Client: How does a binder grip a helical surface rich in alanine and glycine, with so few side chains to hold and acidic residues around its edges? My target is a HEPN domain-containing protein from Curtobacterium.

The target sequence: MYVESTSHADWKAAGANAVLGGIAASDAICGALLGHHHLGEDHAAARRLLDQACAPDTRPGQHFKRLTDEKTHFQYSSSRVTQEKTRTLVTALERLVSTLHDRI

My starting binder: MVTFSELRNDPDIRRRFSDILDALYERKLRRNGGEETPEFRRQVEPILRAKESLEALGEGEPPSPALRLLFRLGQAILFAASVRAVLRRLR

In silico complex, binder last:
Amino acid sequence: MYVESTSHADWKAAGANAVLGGIAASDAICGALLGHHHLGEDHAAARRLLDQACAPDTRPGQHFKRLTDEKTHFQYSSSRVTQEKTRTLVTALERLVSTLHDRI
Amino acid sequence: MVTFSELRNDPDIRRRFSDILDALYERKLRRNGGEETPEFRRQVEPILRAKESLEALGEGEPPSPALRLLFRLGQAILFAASVRAVLRRLR
Repeated sequence: MYVESTSHADWKAAGANAVLGGIAASDAICGALLGHHHLGEDHAAARRLLDQACAPDTRPGQHFKRLTDEKTHFQYSSSRVTQEKTRTLVTALERLVSTLHDRI
Repeated sequence: MVTFSELRNDPDIRRRFSDILDALYERKLRRNGGEETPEFRRQVEPILRAKESLEALGEGEPPSPALRLLFRLGQAILFAASVRAVLRRLR
């Protein structure tokens, strides 16, 4: 069997970094558009602020939710992740970064 | 994750943040037709203040409000770069 721990670790690291990047991107968008961002770990509250910043466009909030729903799973050392799920997260990150560049 | 402590203590990370801020300035300039109008100067002032604070941070000063605001933008860009680098190795 191929050494799945090496490739799996890279996919897991990419997904975990995508989640952290998305949170940072959301904070930057809120900072640029509202003058502040959500402080703390309540991701639902952070999403509501992002939706407020980007209103009436809720797509950035949808991308943020996709990322933050997976935060715990990608951070557990024993959890397993798939390439497909990781690609979904990376796409969501890329969409948030695109919004950041467009609005800032 | 890059922290303010790492930003203060690592000149390579500060250089990368400075490059990100320069790119943001240049993007805004291009969108303004390449002209540094008084309105444009007001719009980019936070970027310029953040660059000043970034240099002062390396000299031991606390981060300014402008740098704190743009710090999350810099983190997002660096995370995206890290993700792209990992994916390049896998593709």

Consultant: Small residues leave shallow hollows that a partner's side chains can cover. Your binder lays its fourth helix along that surface, while its second helix meets the target's C-terminal end. Every structure and binding effect here is a computational judgment from a predicted interface, not a measurement.

Client: Does A76G with R89P weaken binding?

Consultant: Yes, severely, by prediction. Binder A76 rests on target A24 and A25, and binder R89 forms a salt bridge with target D10. The mutant has no dependable placement. Glycine and proline can both destabilize a helix, but their effects can't be separated here.

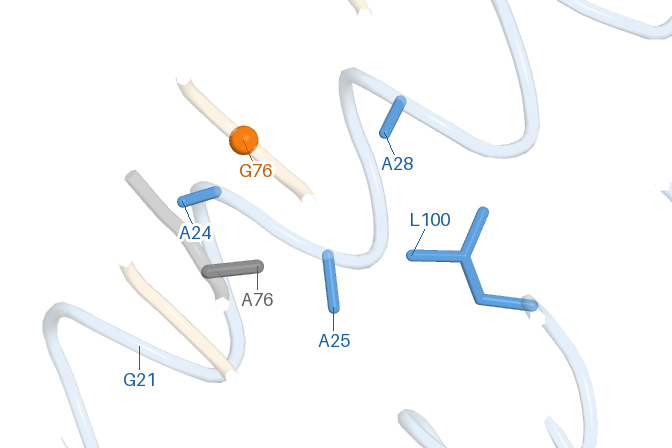
Binder edit A76G near target G21, A24, A25, A28 and L100, with the old side chain gray, the new one orange and target residues blue. Here and below, any dashes link polar atoms that lie close in one sampled model; only those that persist from model to model count as bonds in the text.

Client: I'd welcome your opinion on whether L69F, F79Y and V86Y together push affinity up or down.

Consultant: Up, the predictions say, making this the best design so far. Binder F69 still covers target G31, and binder Y79 keeps target N17, L20 and G21. Binder Y86 adds target A13 to D10 and A14. Broad rings plausibly suit a surface of small residues, though no single edit can take the credit.

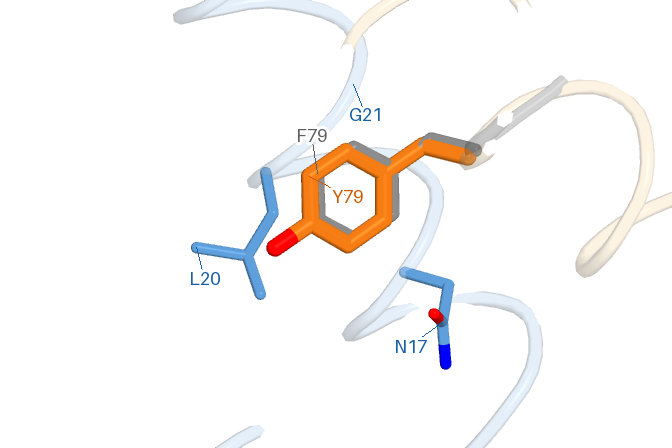
Binder edit F79Y beside target N17, L20 and G21.

Client: Is I20V with A80L and L90R something I'd regret ordering, binding-wise?

Consultant: Not really; predicted binding is about unchanged, so the edits aren't kept. Binder position 20 makes no lasting contact either way. Binder L80 settles against target L93 and V97, which alanine only grazes, but binder R90 trades target S7, D10 and W11 for Y2. A gain and a loss may be cancelling.

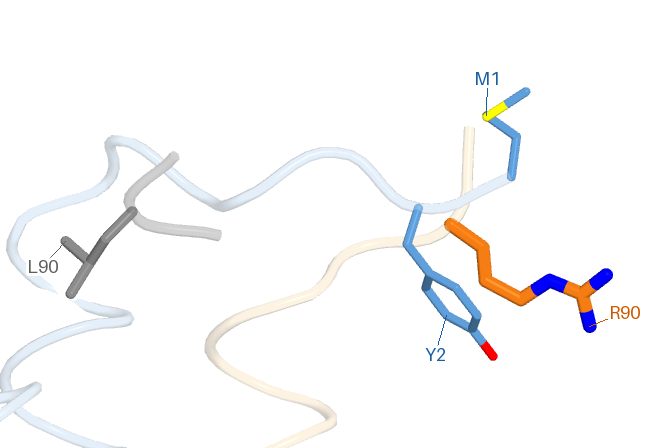
Binder edit L90R near target M1 and Y2, with the old binder superimposed on the new pose.

Client: Does R72I with A80L weaken binding?

Consultant: No, it is predicted to strengthen it, and both edits join the best design so far. Binder position 72 gives up its salt bridge with target D27, while the isoleucine lies against target A24, D27 and A28. Binder L80 again reaches target L93 and V97, and binder R84 pairs with target E94. Better nonpolar coverage is a reasonable explanation for the combined gain.

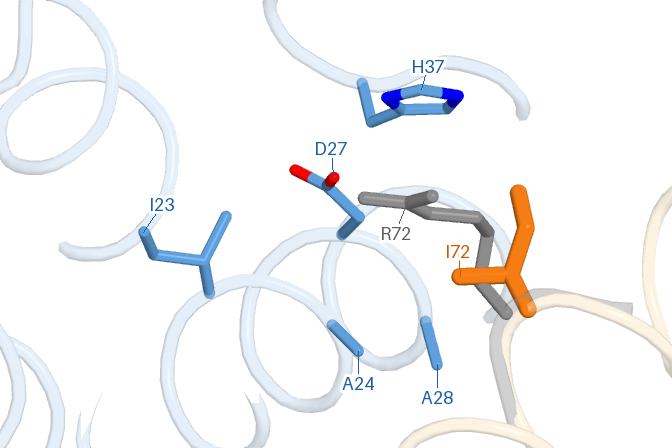
Binder edit R72I among target I23, A24, D27, A28 and H37.

Client: Would you expect L80D with L87F to push affinity up or down?

Consultant: Down, and a long way, in the modelling. Binder D80 loses target L93 and puts a charge beside V97, where shedding water is probably costly. Binder L87 sits against target W11 and V90, whereas phenylalanine leaves both for target R87. Either change could be responsible.

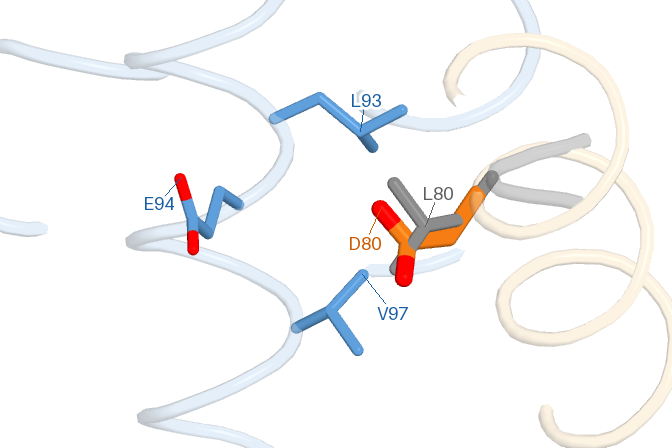
Binder edit L80D near target L93, E94 and V97.

Client: Would I regret ordering K28H, F69D and L87A together?

Consultant: Probably; predicted binding gets much worse. In the best design so far, binder K28 hydrogen-bonds to the backbone of target I104, binder F69 covers target A28, G31 and A32, and binder L87 meets target W11 and V90. The mutant's position is too uncertain to read contacts from, but stripping nonpolar bulk from both ends of the helix is a plausible cause.

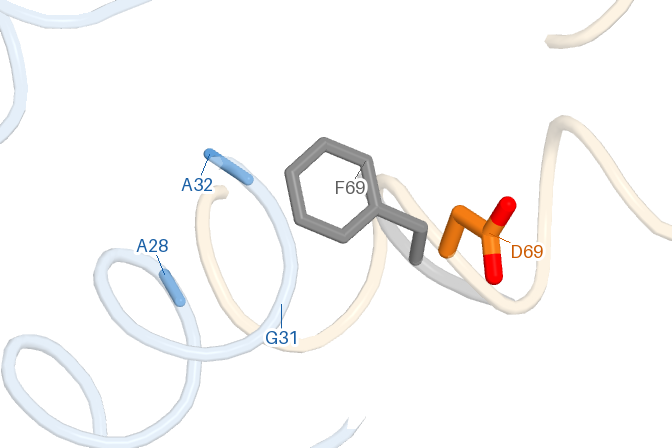
Binder edit F69D near target A28, G31 and A32, with the mutant superimposed on the earlier design's pose.

Client: Does L73P with R89M weaken binding?

Consultant: No, computed binding looks unaffected, and neither edit is carried forward. Binder P73 keeps target L100 and I104 and adds A28, while binder F69 shifts from target A28 and G31 toward I104. Binder M89 loses the salt bridge with target D10, which therefore seems dispensable. The contacts don't explain why a helical proline is tolerated.

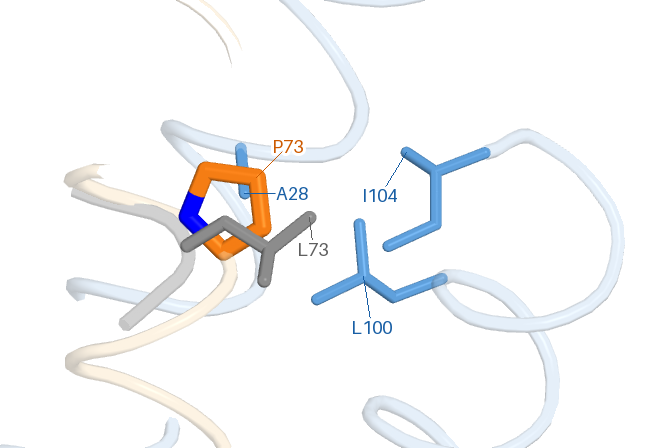
Binder edit L73P beside target A28, L100 and I104.

Client: What's your opinion of R27D, L73H and R89V together: affinity up or down?

Consultant: Sharply down, as predicted. Binder R27 lies against target H101, hydrogen-bonds to its backbone and pairs with target D102. Aspartate loses all that and may be repelled by D102. Binder H73 gains a hydrogen bond to target H101 but leaves I104, and binder V89 only brushes target D10. The new hydrogen bond evidently doesn't make up for the rest.

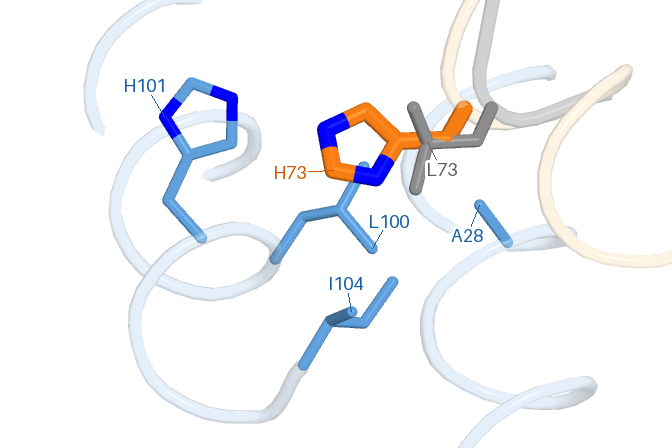
Binder edit L73H among target A28, L100, H101 and I104.

Client: Is A76T with Y79L and V83W an order I'd regret?

Consultant: Probably; binding is expected to be far worse, and no reliable arrangement emerges. Beforehand, binder A76 faces target A24 and A25, binder Y79 covers target N17, L20 and G21, and binder V83 fits against target N17, A18 and V90. Threonine or tryptophan may be too bulky where the helices approach closely, though that is inference.

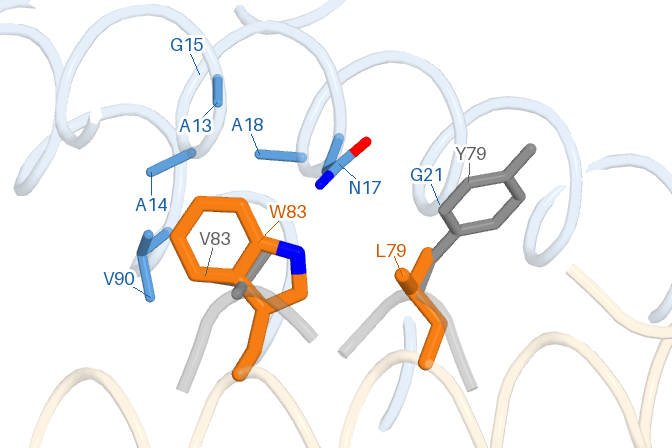
Binder edits V83W and Y79L near target A13, A14, G15, N17, A18, G21 and V90.

Client: Does Y79Q alone weaken binding?

Consultant: Yes, it does in the predictions. Binder Q79 still touches target N17 and G21 and gains a hydrogen bond to the N17 backbone, but it loses target L20. Farther along, binder R89 parts from target D10. I infer that nonpolar contact with L20 is worth more than that hydrogen bond.

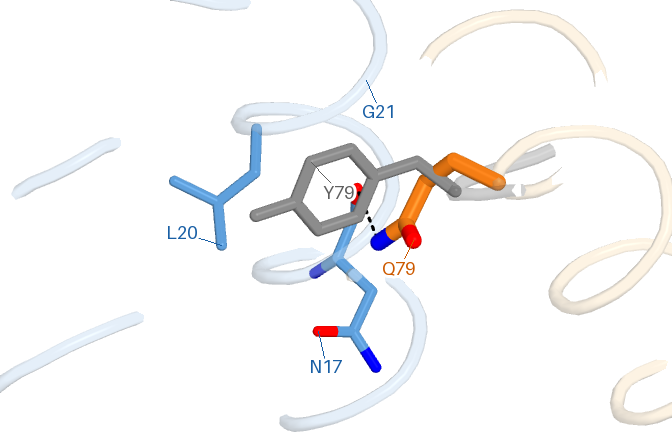
Binder edit Y79Q beside target N17, L20 and G21.

Client: Which way do R31T, F69Y and I77L together push affinity?

Consultant: Steeply down, by the computation. Binder T31 loses the arginine's hydrogen bond to the backbone of target H101, and binder R27 loses its own. Binder Y69 keeps target G31 but not A28 or A32, perhaps because its hydroxyl fits poorly. Binder position 77 stays at the fringe. The blame can't be assigned to one edit.

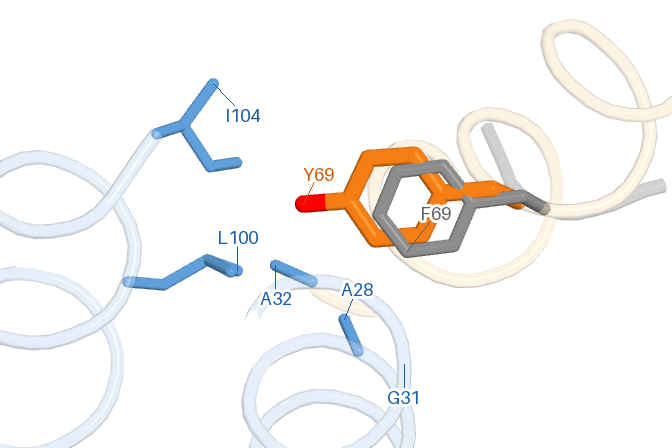
Binder edit F69Y near target A28, G31, A32, L100 and I104.

Client: Is F69S something I'd regret ordering?

Consultant: Probably; modelled binding gets much worse. The binder's ring spans target A28, G31 and A32, whereas serine holds no lasting contact. A new hydrogen bond from binder S82 to target N17 doesn't compensate. As a lone edit, this is good evidence that position 69 needs a sizeable nonpolar side chain.

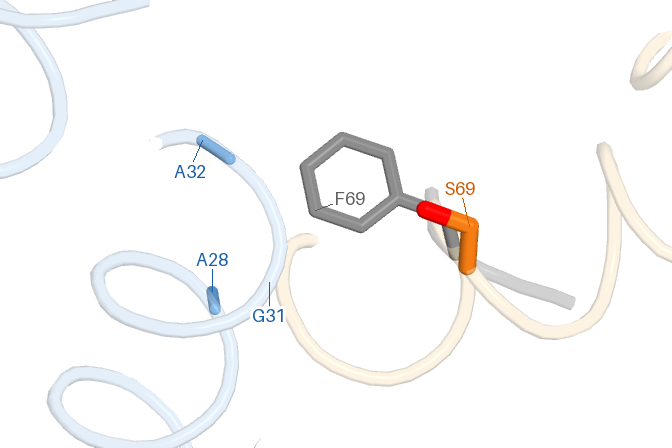
Binder edit F69S near target A28, G31 and A32.

Client: Does L73V weaken binding?

Consultant: No, it strengthens predicted binding, so V73 enters the best design so far. The binder's valine keeps target L100 and releases I104, which binder F69 now reaches while holding its other contacts. A shorter side chain may make room for the ring. With P73 the ring also reaches I104, but loses target A28 and G31, which might be why that mutant gains nothing.

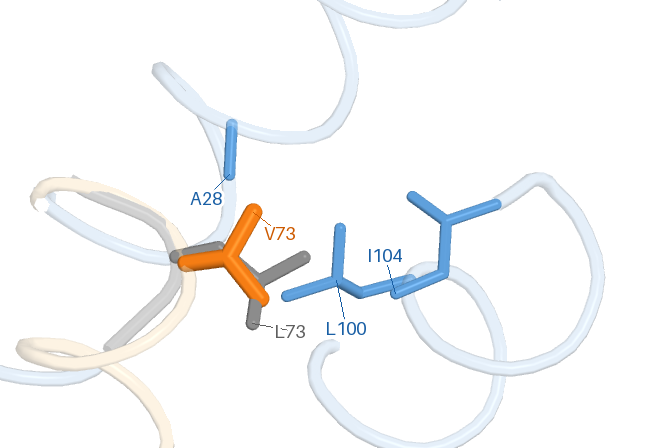
Binder edit L73V beside target A28, L100 and I104.

Client: I'd welcome your view on whether Y79L alone moves affinity up or down.

Consultant: Neither direction, it seems from the predictions, so tyrosine stays. Binder L79 touches the same target residues, N17, L20 and G21. Given the glutamine result, nonpolar contact appears to matter more than a ring. This also points toward A76T or V83W in the earlier mutant containing Y79L, although that one still had binder L73.

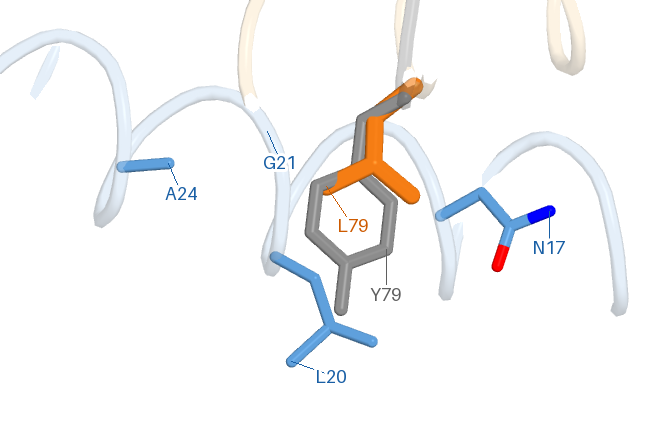
Binder edit Y79L near target N17, L20, G21 and A24.

Client: Would I regret ordering L80F, V83Q and R84Y together?

Consultant: Probably; predicted binding falls heavily, with no trustworthy docking. The edits replace binder L80 against target L93 and V97, binder V83 against target N17, A18 and V90, and binder R84 paired with target E94. Crowding, a buried polar group or the missing salt bridge could each contribute.

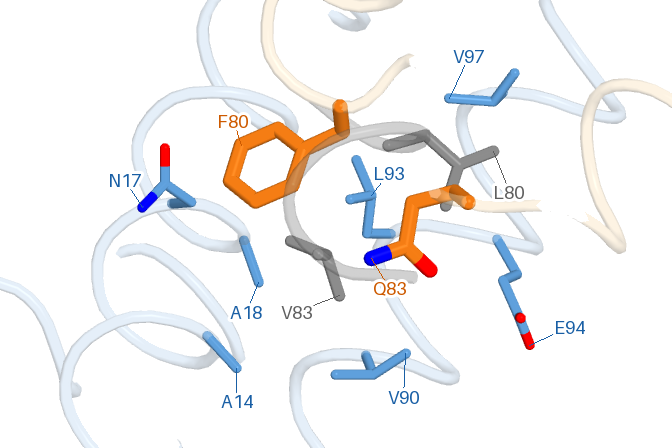
Binder edits V83Q and L80F near target A14, N17, A18, V90, L93, E94 and V97, with the mutant overlaid on the earlier design's pose.

Client: Does F69L with I72A weaken binding?

Consultant: Yes, it is expected to. Binder L69 keeps target G31 and A32 but loses A28 and I104, while binder A72 keeps target A28 and loses D27. Binder V73 picks up target I104, apparently not enough. Both edits shrink side chains, so thinner coverage is the likely cause.

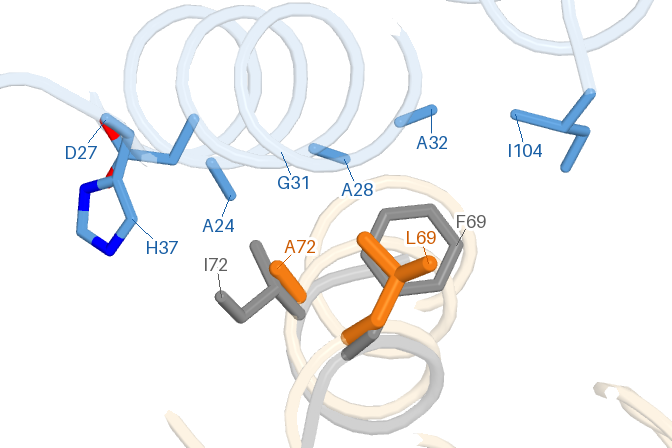
Binder edits F69L and I72A among target A24, D27, A28, G31, A32, H37 and I104.

Client: And does I20V with R89G push affinity up or down?

Consultant: Neither, going by the modelling, so these aren't kept. Binder position 20 remains off the interface. Binder G89 scarcely reaches target D10, and binder L90 loses target S7, D10 and W11, but binder R91 takes over the salt bridge with D10. This end of the helix seems able to rearrange at little cost.

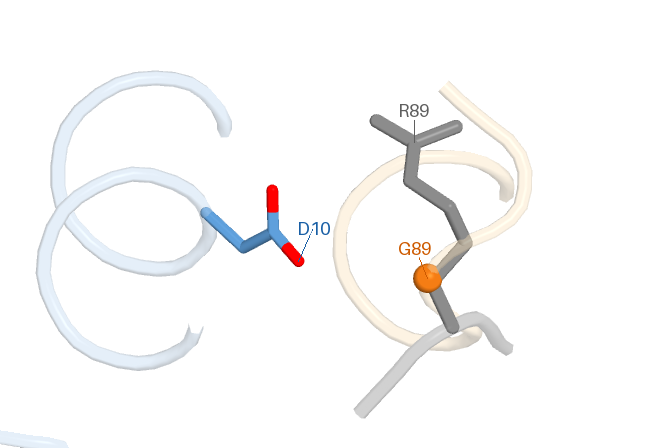
Binder edit R89G near target D10.

Client: Which design comes out best overall?

Consultant: The one carrying L69F, R72I, L73V, F79Y, A80L and V86Y. It is predicted to bind far better than the start, with a confidently modelled interface.

Its sequence: MVTFSELRNDPDIRRRFSDILDALYERKLRRNGGEETPEFRRQVEPILRAKESLEALGEGEPPSPALRFLFIVGQAILYLASVRAYLRRLR

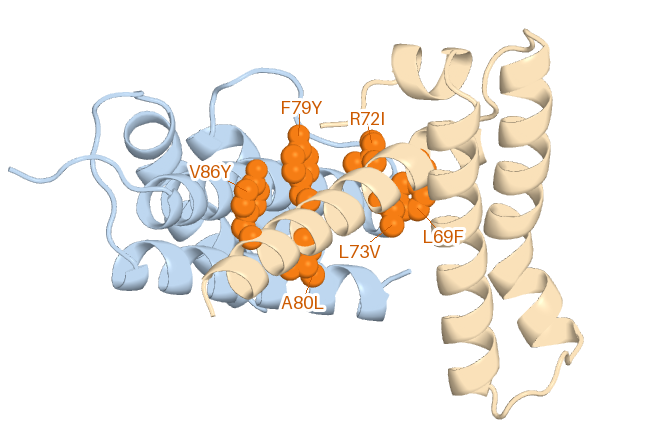
The whole final complex, with the target pale blue, the binder pale orange and side chains that differ from the start as orange spheres.

Client: So what does this target want from a binder?

Consultant: The predictions favor a largely nonpolar stripe along the binder's fourth helix. They favor phenylalanine at 69 over target A28, G31, A32 and I104, compact valine at 73 against target L100, and tyrosine or leucine at 79 reaching target L20. Single edits support those choices.

Combined edits support binder I72 over target D27 and A28, binder L80 against target L93 and V97, and binder Y86 over target A13 and A14. They also suggest keeping binder A76 and V83 small, and binder L87 against target W11 and V90.

At the edges, the favored design has binder R27, K28 and R31 near the target's C-terminus and binder R84 paired with target E94, while binder position 89 looks more forgiving. The predictions argue against small polar residues at 69 and glutamine at 79 and, less certainly, against acids at 27 or 80 and extra bulk at 76 or 83.